Researcher: The nanobody covers a helical surface of an Hpt domain-containing protein from Sphingomonadales, where leucines lie among arginines and small polar residues.

The target sequence is MALVRPSASSRRCAMQDVDQQRIAQLLTLLGEERLLALGEQFAAALRDLPTQPPAHIGEILHRLKGSAASLGFPGIAGHLAAAEIGDYQLPQLAGHADGIAPCLLAAIHEASRQR

The starting binder is DVQLVESGGGLVQAGGSLRVSCAASGRTISNLAVGWFRQAPGKEREFVAAISGGDGITYYADSVKGRFTISRDSAKNTVYLQMNSLKPEDTAVYYCAADDNPDNVVSVILGKVDYWGQGTQVTVSS

Predicted structure:
């Protein structure tokens, strides 16, 4: 009756506001391997937010906001903007890190289908 | 307030090497994401290489990987592009580009940046 755990769907993109056009453009410029590496670096930066020195957190959040938008994650950029003014918590931002790779892979796959 | 000045272009024979420089003023270079673009006659401007601020992680277009190296020298506030094994198809005006968000190397790769230099001509003769 009750489900014990989710399927492998935790590997799927849960984010609805991924910028598909931006990711397709980056795929053309960099190729899949380099784009996924950028995604992994961004995810690591999100994961590290709760451990960052308080004196530097505002600057770090501001810079990650720009990186998120450029990489094709405007929703996460919005959360980073909210965190800059204290309206979003750092552990919740870090919680988005695991979704970056699945969402890039989904967008890469979609860009390949449209060829 | 940020200005970028390229230098070091010139004429070089195929197979040769050349280093172009991008001197920044108005901002410390490690606080910028910086890249190189090039534009050959009759072609669109294309991405060549980029370096992130802070950590200095580098990115290259496939056409230049293994031949070109981007680097920076914080003491001289300058980014370099070392170009080895040059080919006639590398002939272009090379432009320095920078974004004032040092972590936004993606914006540099896309050419969506706040600052551009004037360009320096590189000509590779066969």
């Amino acid at each position: 009756m009750a489900l014990v755990r989710p399927s492998a769907s935790s590997r799927r993109c849960a984010m609805q506001d991924v910028d598909q056009q931006r990711i397709a453009q980056l795929l053309t410029l960099l190729g899949e391997e380099r784009l996924l590496a950028l995604g992994e670096q961004f995810a690591a930066a999100l994961r590290d937010l709760p451990t960052q020195p308080p004196a530097h957190i505002g600057e770090i959040l501001h810079r990650l906001k720009g990186s998120a938008a450029s990489l094709g994650f405007p929703g996460i950029a919005g959360h980073l903007a909210a965190a800059e003014i204290g309206d979003y918590q750092l552990p919740q931002l870090a919680g988005h890190a695991d979704g970056i790779a699945p969402c890039l892979l989904a967008a890469i796959h979609e860009a390949s289908r449209q060829r | 307030d940020v200005q970028l000045v390229e230098s070091g272009g010139g004429l070089v024979q195929a197979g040769g090497s050349l280093r172009v420089s991008c001197a920044a003023s108005g901002r410390t270079i490690s606080n910028l994401a910086v890249g190189w673009f090039r534009q050959a006659p009759g072609k669109e401007r294309e991405f060549v290489a980029a370096i992130s601020g802070g950590d200095g992680i580098t990115y290259y277009a496939d056409s230049v990987k293994g031949r070109f190296t981007i680097s920076r020298d914080s003491a001289k506030n300058t980014v370099y592009l070392q170009m080895n094994s040059l080919k006639p198809e590398d002939t272009a005006v090379y432009y320095c580009a920078a974004d004032d968000n040092p972590d936004n190397v993606v914006s540099v790769i896309l050419g969506k940046v706040d600052y551009w230099g004037q360009g320096t001509q590189v000509t590779v003769s066969s």

Numbering runs sequentially along each chain, with no antibody scheme. How do the two meet?

Modeller: In the binder's CDR2, I57 and Y59 rest against target Q41, and Y59 also reaches R34 and L38. In CDR3, N101 through N104 follow target R63, S67 and S70, while V106, I109 and L110 cover a leucine-rich patch. All structures and binding effects here are computed estimates, untested by experiment.

Researcher: What does Y59S+N104Q do?

Modeller: It is expected to be a much weaker binder, with no reliable placement. Serine lacks the ring that covers target R34 and L38 and the reach to hydrogen-bond with Q41. Glutamine lengthens a side chain already bonded to target S70. Either could be responsible.

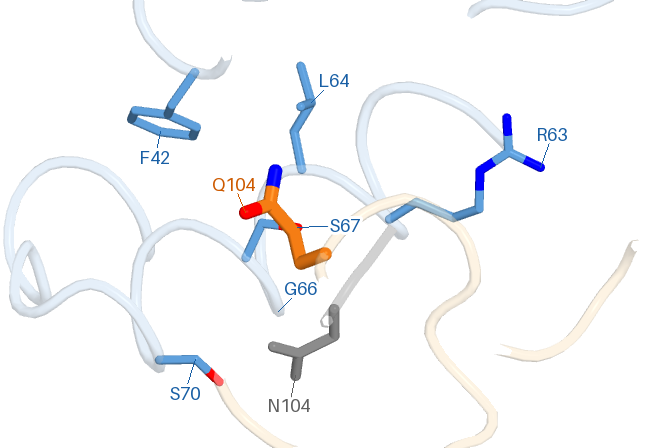
N104Q is overlaid on the parent's pose near target G66, S67 and S70, with the old side chain gray, the new one orange and target residues blue. In every panel, a dashed line is a polar contact in that particular model; the text counts only contacts that most of the models share.

Researcher: And P102Q+K112E?

Modeller: The prediction is a stronger binder, which becomes the parent sequence. Binder K112 only grazes target R22, a like charge, whereas glutamate forms a salt bridge with it. Q102 gives up proline's contact with target R63, and binder N104 gains a hydrogen bond to the G66 backbone. The charge reversal plausibly helps, though it isn't isolated.

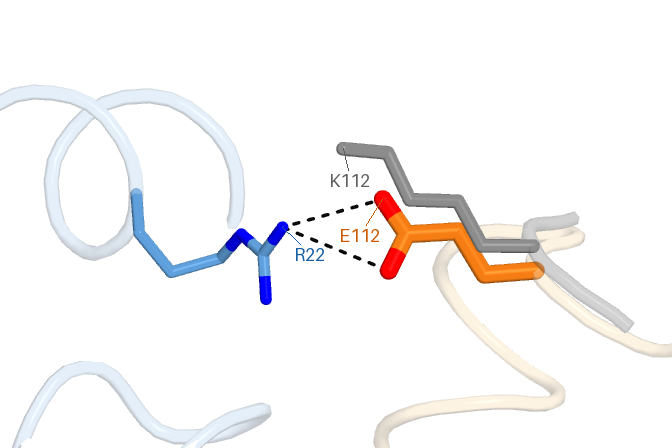
K112E is shown beside target R22.

Researcher: How does T58P+L110R compare?

Modeller: We expect a weaker binder. Binder L110 lies against target R22, Q25 and L26. Arginine adds hydrogen bonds to Q25 and the R22 backbone, but brings positive charge beside R22, which may outweigh them. Proline loses a faint contact with target R34 and could also strain the binder's backbone.

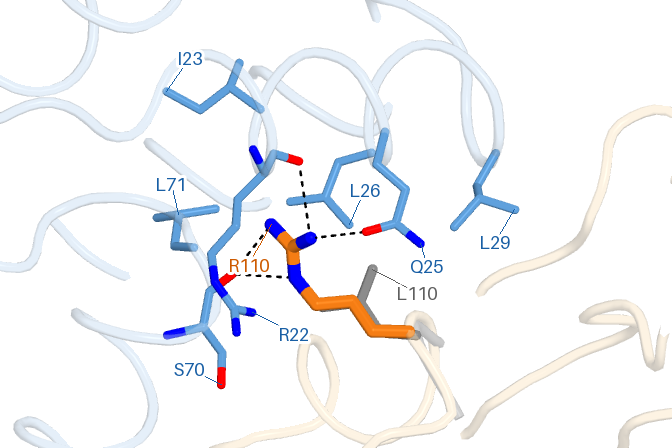
L110R is shown with target R22, Q25 and L26.

Researcher: What about Y59S+D103K?

Modeller: A far weaker binder is predicted, and its position is uncertain. Binder D103 forms a salt bridge with target R63, which lysine would probably repel. The tyrosine ring is also gone again, so the charge reversal can't take sole blame.

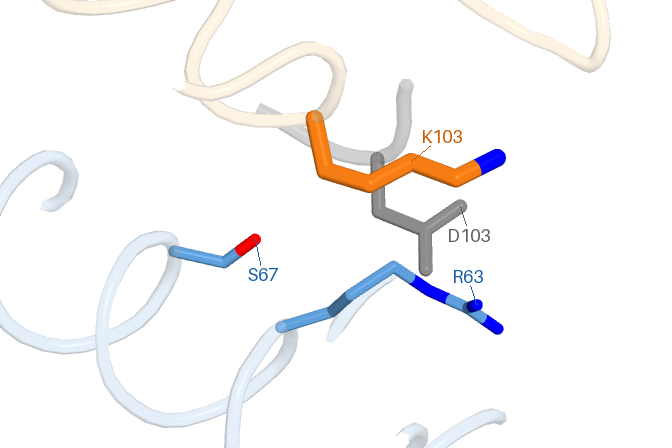
D103K is shown with target R63 and S67.

Researcher: What comes of N104K+I109L?

Modeller: This pair is expected to bind much more weakly, without a dependable pose. Binder N104 hydrogen-bonds to target S70 and the G66 backbone, a close fit that may exclude a long lysine. Leucine keeps position 109 hydrophobic but changes the branching that meets target L29 and L30.

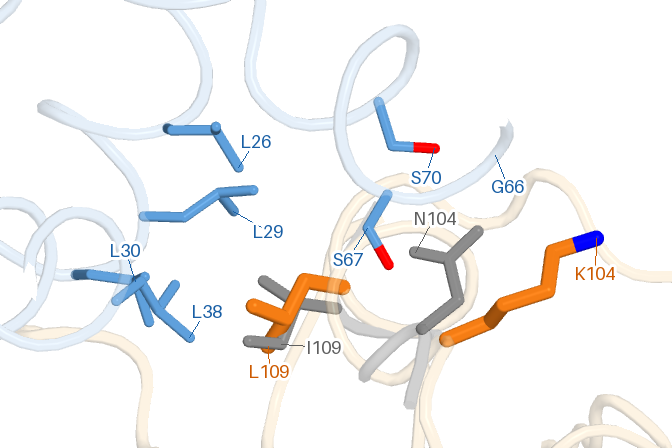
N104K+I109L is shown with target L29, L30, G66, S67 and S70.

Researcher: And N101Y+E112Q?

Modeller: Predicted binding is far weaker, and no trustworthy arrangement emerges. Binder N101 hydrogen-bonds to the backbone of target R63, a geometry tyrosine is unlikely to reproduce. Glutamine at 112 also removes the charge that pairs with target R22.

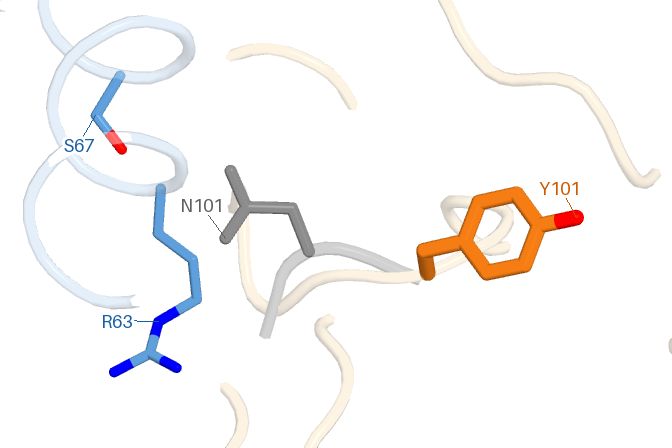
N101Y is overlaid on the parent's pose beside target R63 and S67.

Researcher: What happens with I57R+Y59R?

Modeller: The result is expected to be a much weaker binder, with its docking unresolved. Binder I57 only brushes target R34 and Q41, but Y59 has substantial contacts there and at L38. Two arginines would presumably be repelled by R34, besides losing the ring.

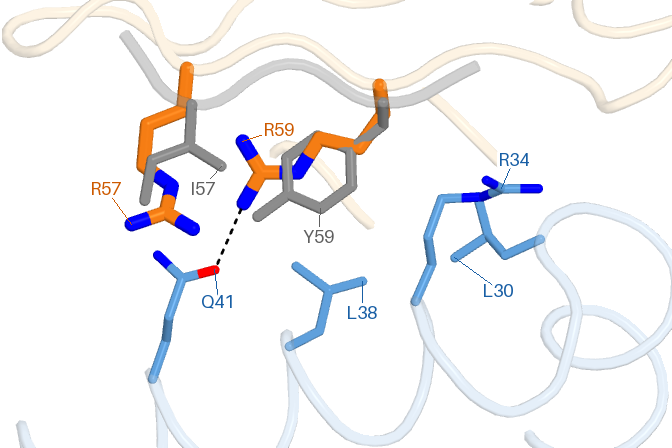
I57R+Y59R is shown with target R34, L38 and Q41.

Researcher: How about V106S+S107A?

Modeller: This is expected to be a stronger binder, and it takes over as the parent sequence. Binder V106 touches target L26, L38, S70 and L71, while serine keeps only S70. Position 107 skims S70 before and after. The contacts don't explain the gain, although smaller side chains might let the loop settle more comfortably.

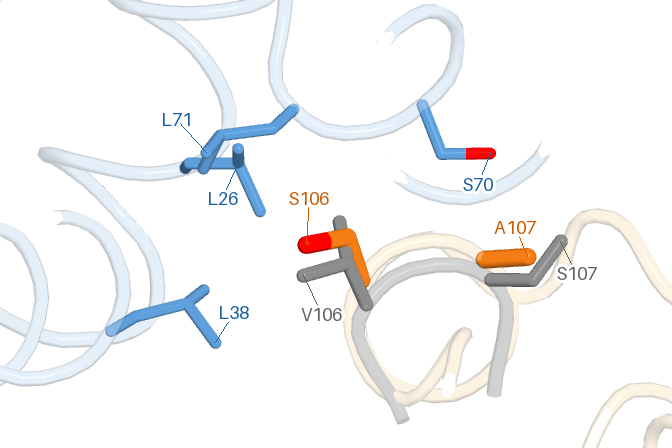
V106S+S107A is shown with target L26, L38, S70 and L71.

Researcher: What does S52G+N101D give?

Modeller: A much weaker binder is expected, with no convincing pose. Aspartate might seem suited to target R63, but binder N101 bonds to that residue's backbone, and aspartate lacks the amide's hydrogen-bond donor. S52 has no lasting target contact, though glycine could loosen CDR2.

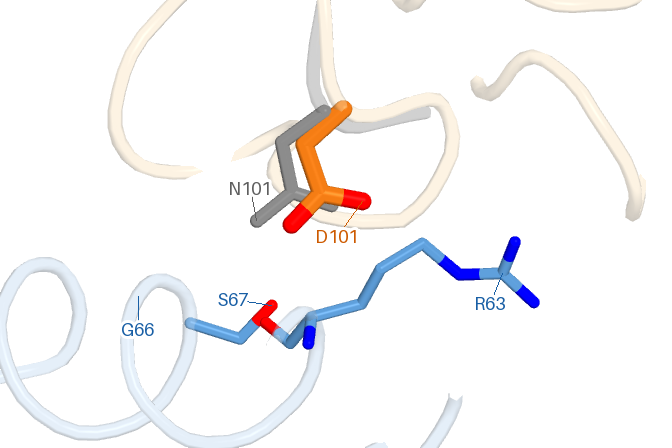
N101D is shown with target R63, G66 and S67.

Researcher: And N104L+L110M?

Modeller: The variant is predicted to bind more weakly, and it sits differently. Leucine at 104 loses the hydrogen bonds to target G66 and S70. Position 110 leaves target R22, Q25 and L26 for L38, Q41 and F42, with a backbone bond to R63. Losing a polar anchor may allow this shift.

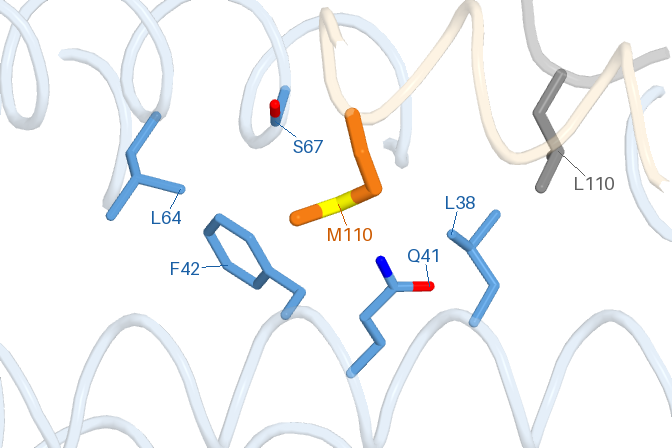
L110M is shown near target L38, Q41 and F42, with the parent overlaid on the variant's pose.

Researcher: Where does T58S+Y59E land?

Modeller: It comes out as a weaker binder in the prediction. Binder Y59 now contacts target L30 and L38 and bonds to Q41. Glutamate keeps L38 and forms a salt bridge with R34, but loses L30 and Q41. S58 just brushes R34, and binder D103 loses its backbone bond to target S67. Charge pairing apparently doesn't make up for these losses.

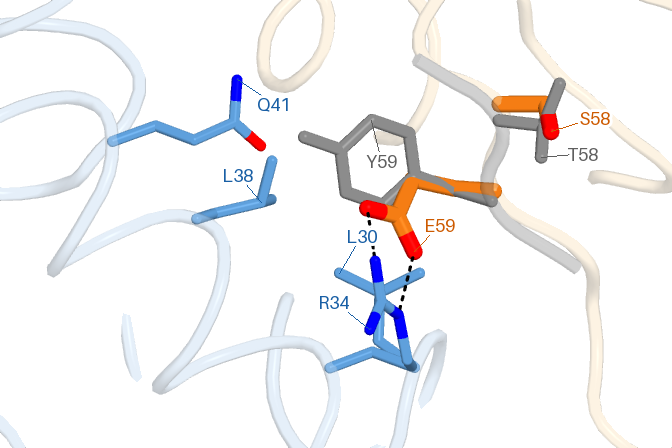
T58S+Y59E is shown with target L30, R34, L38 and Q41.

Researcher: What about Y59K+I109L?

Modeller: We expect a far weaker binder, which can't be placed reliably. Lysine trades the ring for positive charge near target R34. Binder I109 contacts target L26, L29 and L30, but leucine again arrives with another suspect edit, so its own effect stays unknown.

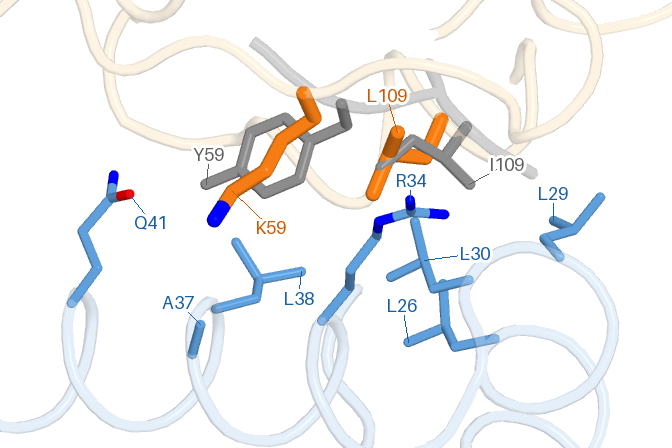
Y59K+I109L is shown with target L26, L29, L30, R34 and L38.

Researcher: And N101F+L110I?

Modeller: Binding is predicted to be much weaker. Phenylalanine lies against target H62 and R63 but loses the backbone hydrogen bond, and binder D103 loses its salt bridge to R63. Isoleucine at 110 keeps target R22 and Q25 but drops L26. Both ends of the CDR3 contact seem to suffer.

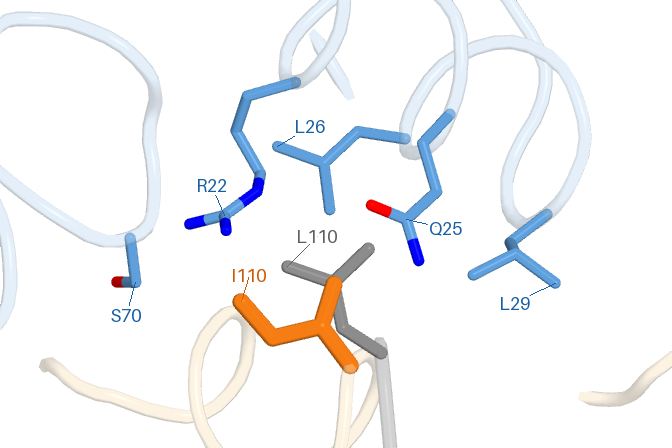
L110I is shown with target R22, Q25 and L26.

Researcher: How does Y59L+A107T fare?

Modeller: It is expected to be a much weaker binder, lacking a settled pose. Leucine is hydrophobic, yet may not span target L30 and L38 as the ring does, and it can't bond to Q41. Threonine adds bulk where binder A107 grazes target S70, which could also interfere.

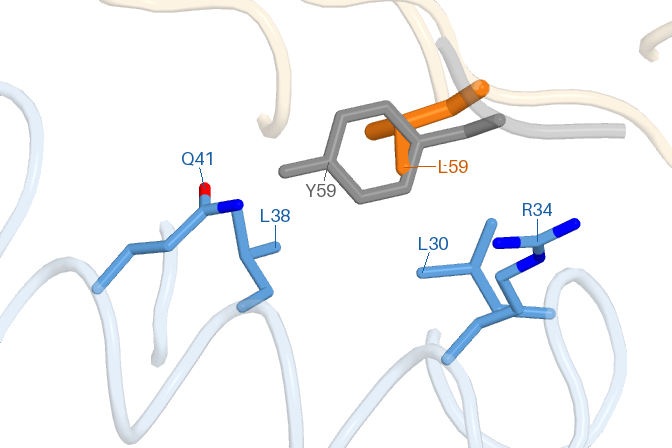
Y59L is shown with target L30, L38 and Q41.

Researcher: What does D99L+N104D do?

Modeller: The expectation is a stronger binder, so this becomes the parent sequence. Aspartate at 104 keeps the hydrogen bond to target S70 and lies against S67, though the G66 bond goes. It preserves asparagine's size, unlike the other replacements tried there. Position 99 has no stable target contact either way, so any effect is probably indirect. Binder Y59 loses its bond to Q41, suggesting that bond is dispensable.

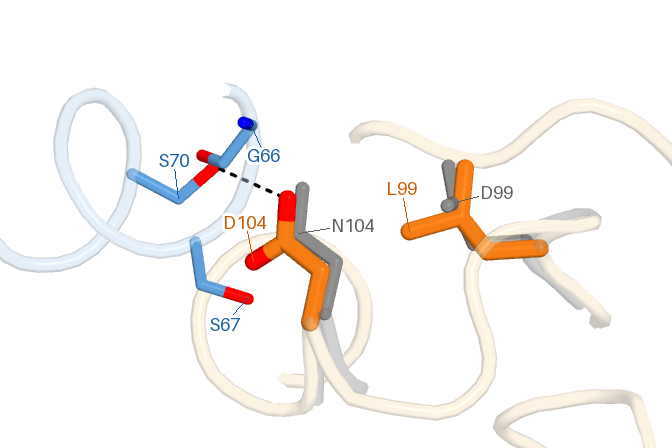
D99L+N104D is shown with target G66, S67 and S70.

Researcher: And A33S+T58A?

Modeller: This step yields a stronger predicted binder, and both edits are kept. Binder position 33, in CDR1, makes no consistent target contact before or after, and alanine at 58 loses a faint one with target R34. Binder D104 gains contact with target G66. The loops may adjust slightly, but the contacts offer no clear explanation.

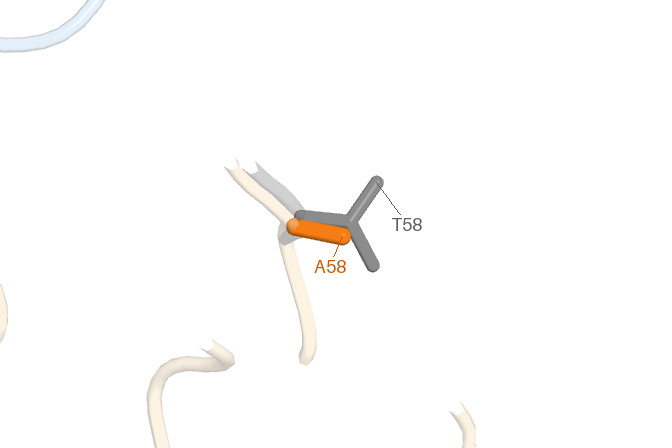
T58A is shown, with no target residue close enough to draw.

Researcher: Which design is best overall?

Modeller: The one carrying A33S+T58A+D99L+P102Q+N104D+V106S+S107A+K112E. It is expected to be a much stronger binder than the start, and its interface is modelled with confidence.

Its sequence is DVQLVESGGGLVQAGGSLRVSCAASGRTISNLSVGWFRQAPGKEREFVAAISGGDGIAYYADSVKGRFTISRDSAKNTVYLQMNSLKPEDTAVYYCAALDNQDDVSAVILGEVDYWGQGTQVTVSS

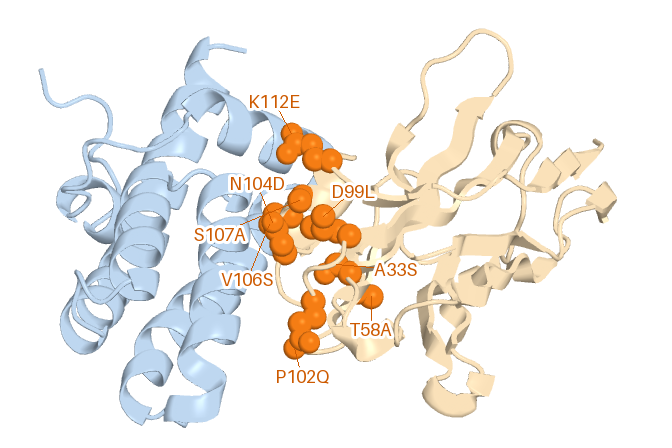
The final complex shows the target in pale blue, the binder in pale orange and side chains that differ from the start as orange spheres.

Researcher: What does this target want from a binder?

Modeller: The predictions favor acidic side chains facing its arginines, with binder D103 at R63 and E112 at R22. They favor short polar residues along one helix: N101 bonding to the R63 backbone, aspartate or asparagine at 104 bonding to S70, and a small S106 beside it. The target's leucines suit binder Y59 over L30 and L38, I109 against L26, L29 and L30, and L110 against L26.

The predictions disfavor positive charge near R22, R34 or R63, replacing Y59 or N101, and long or hydrophobic residues at 104. Since every step pairs two edits, these preferences are inferences, best supported where several replacements point the same way.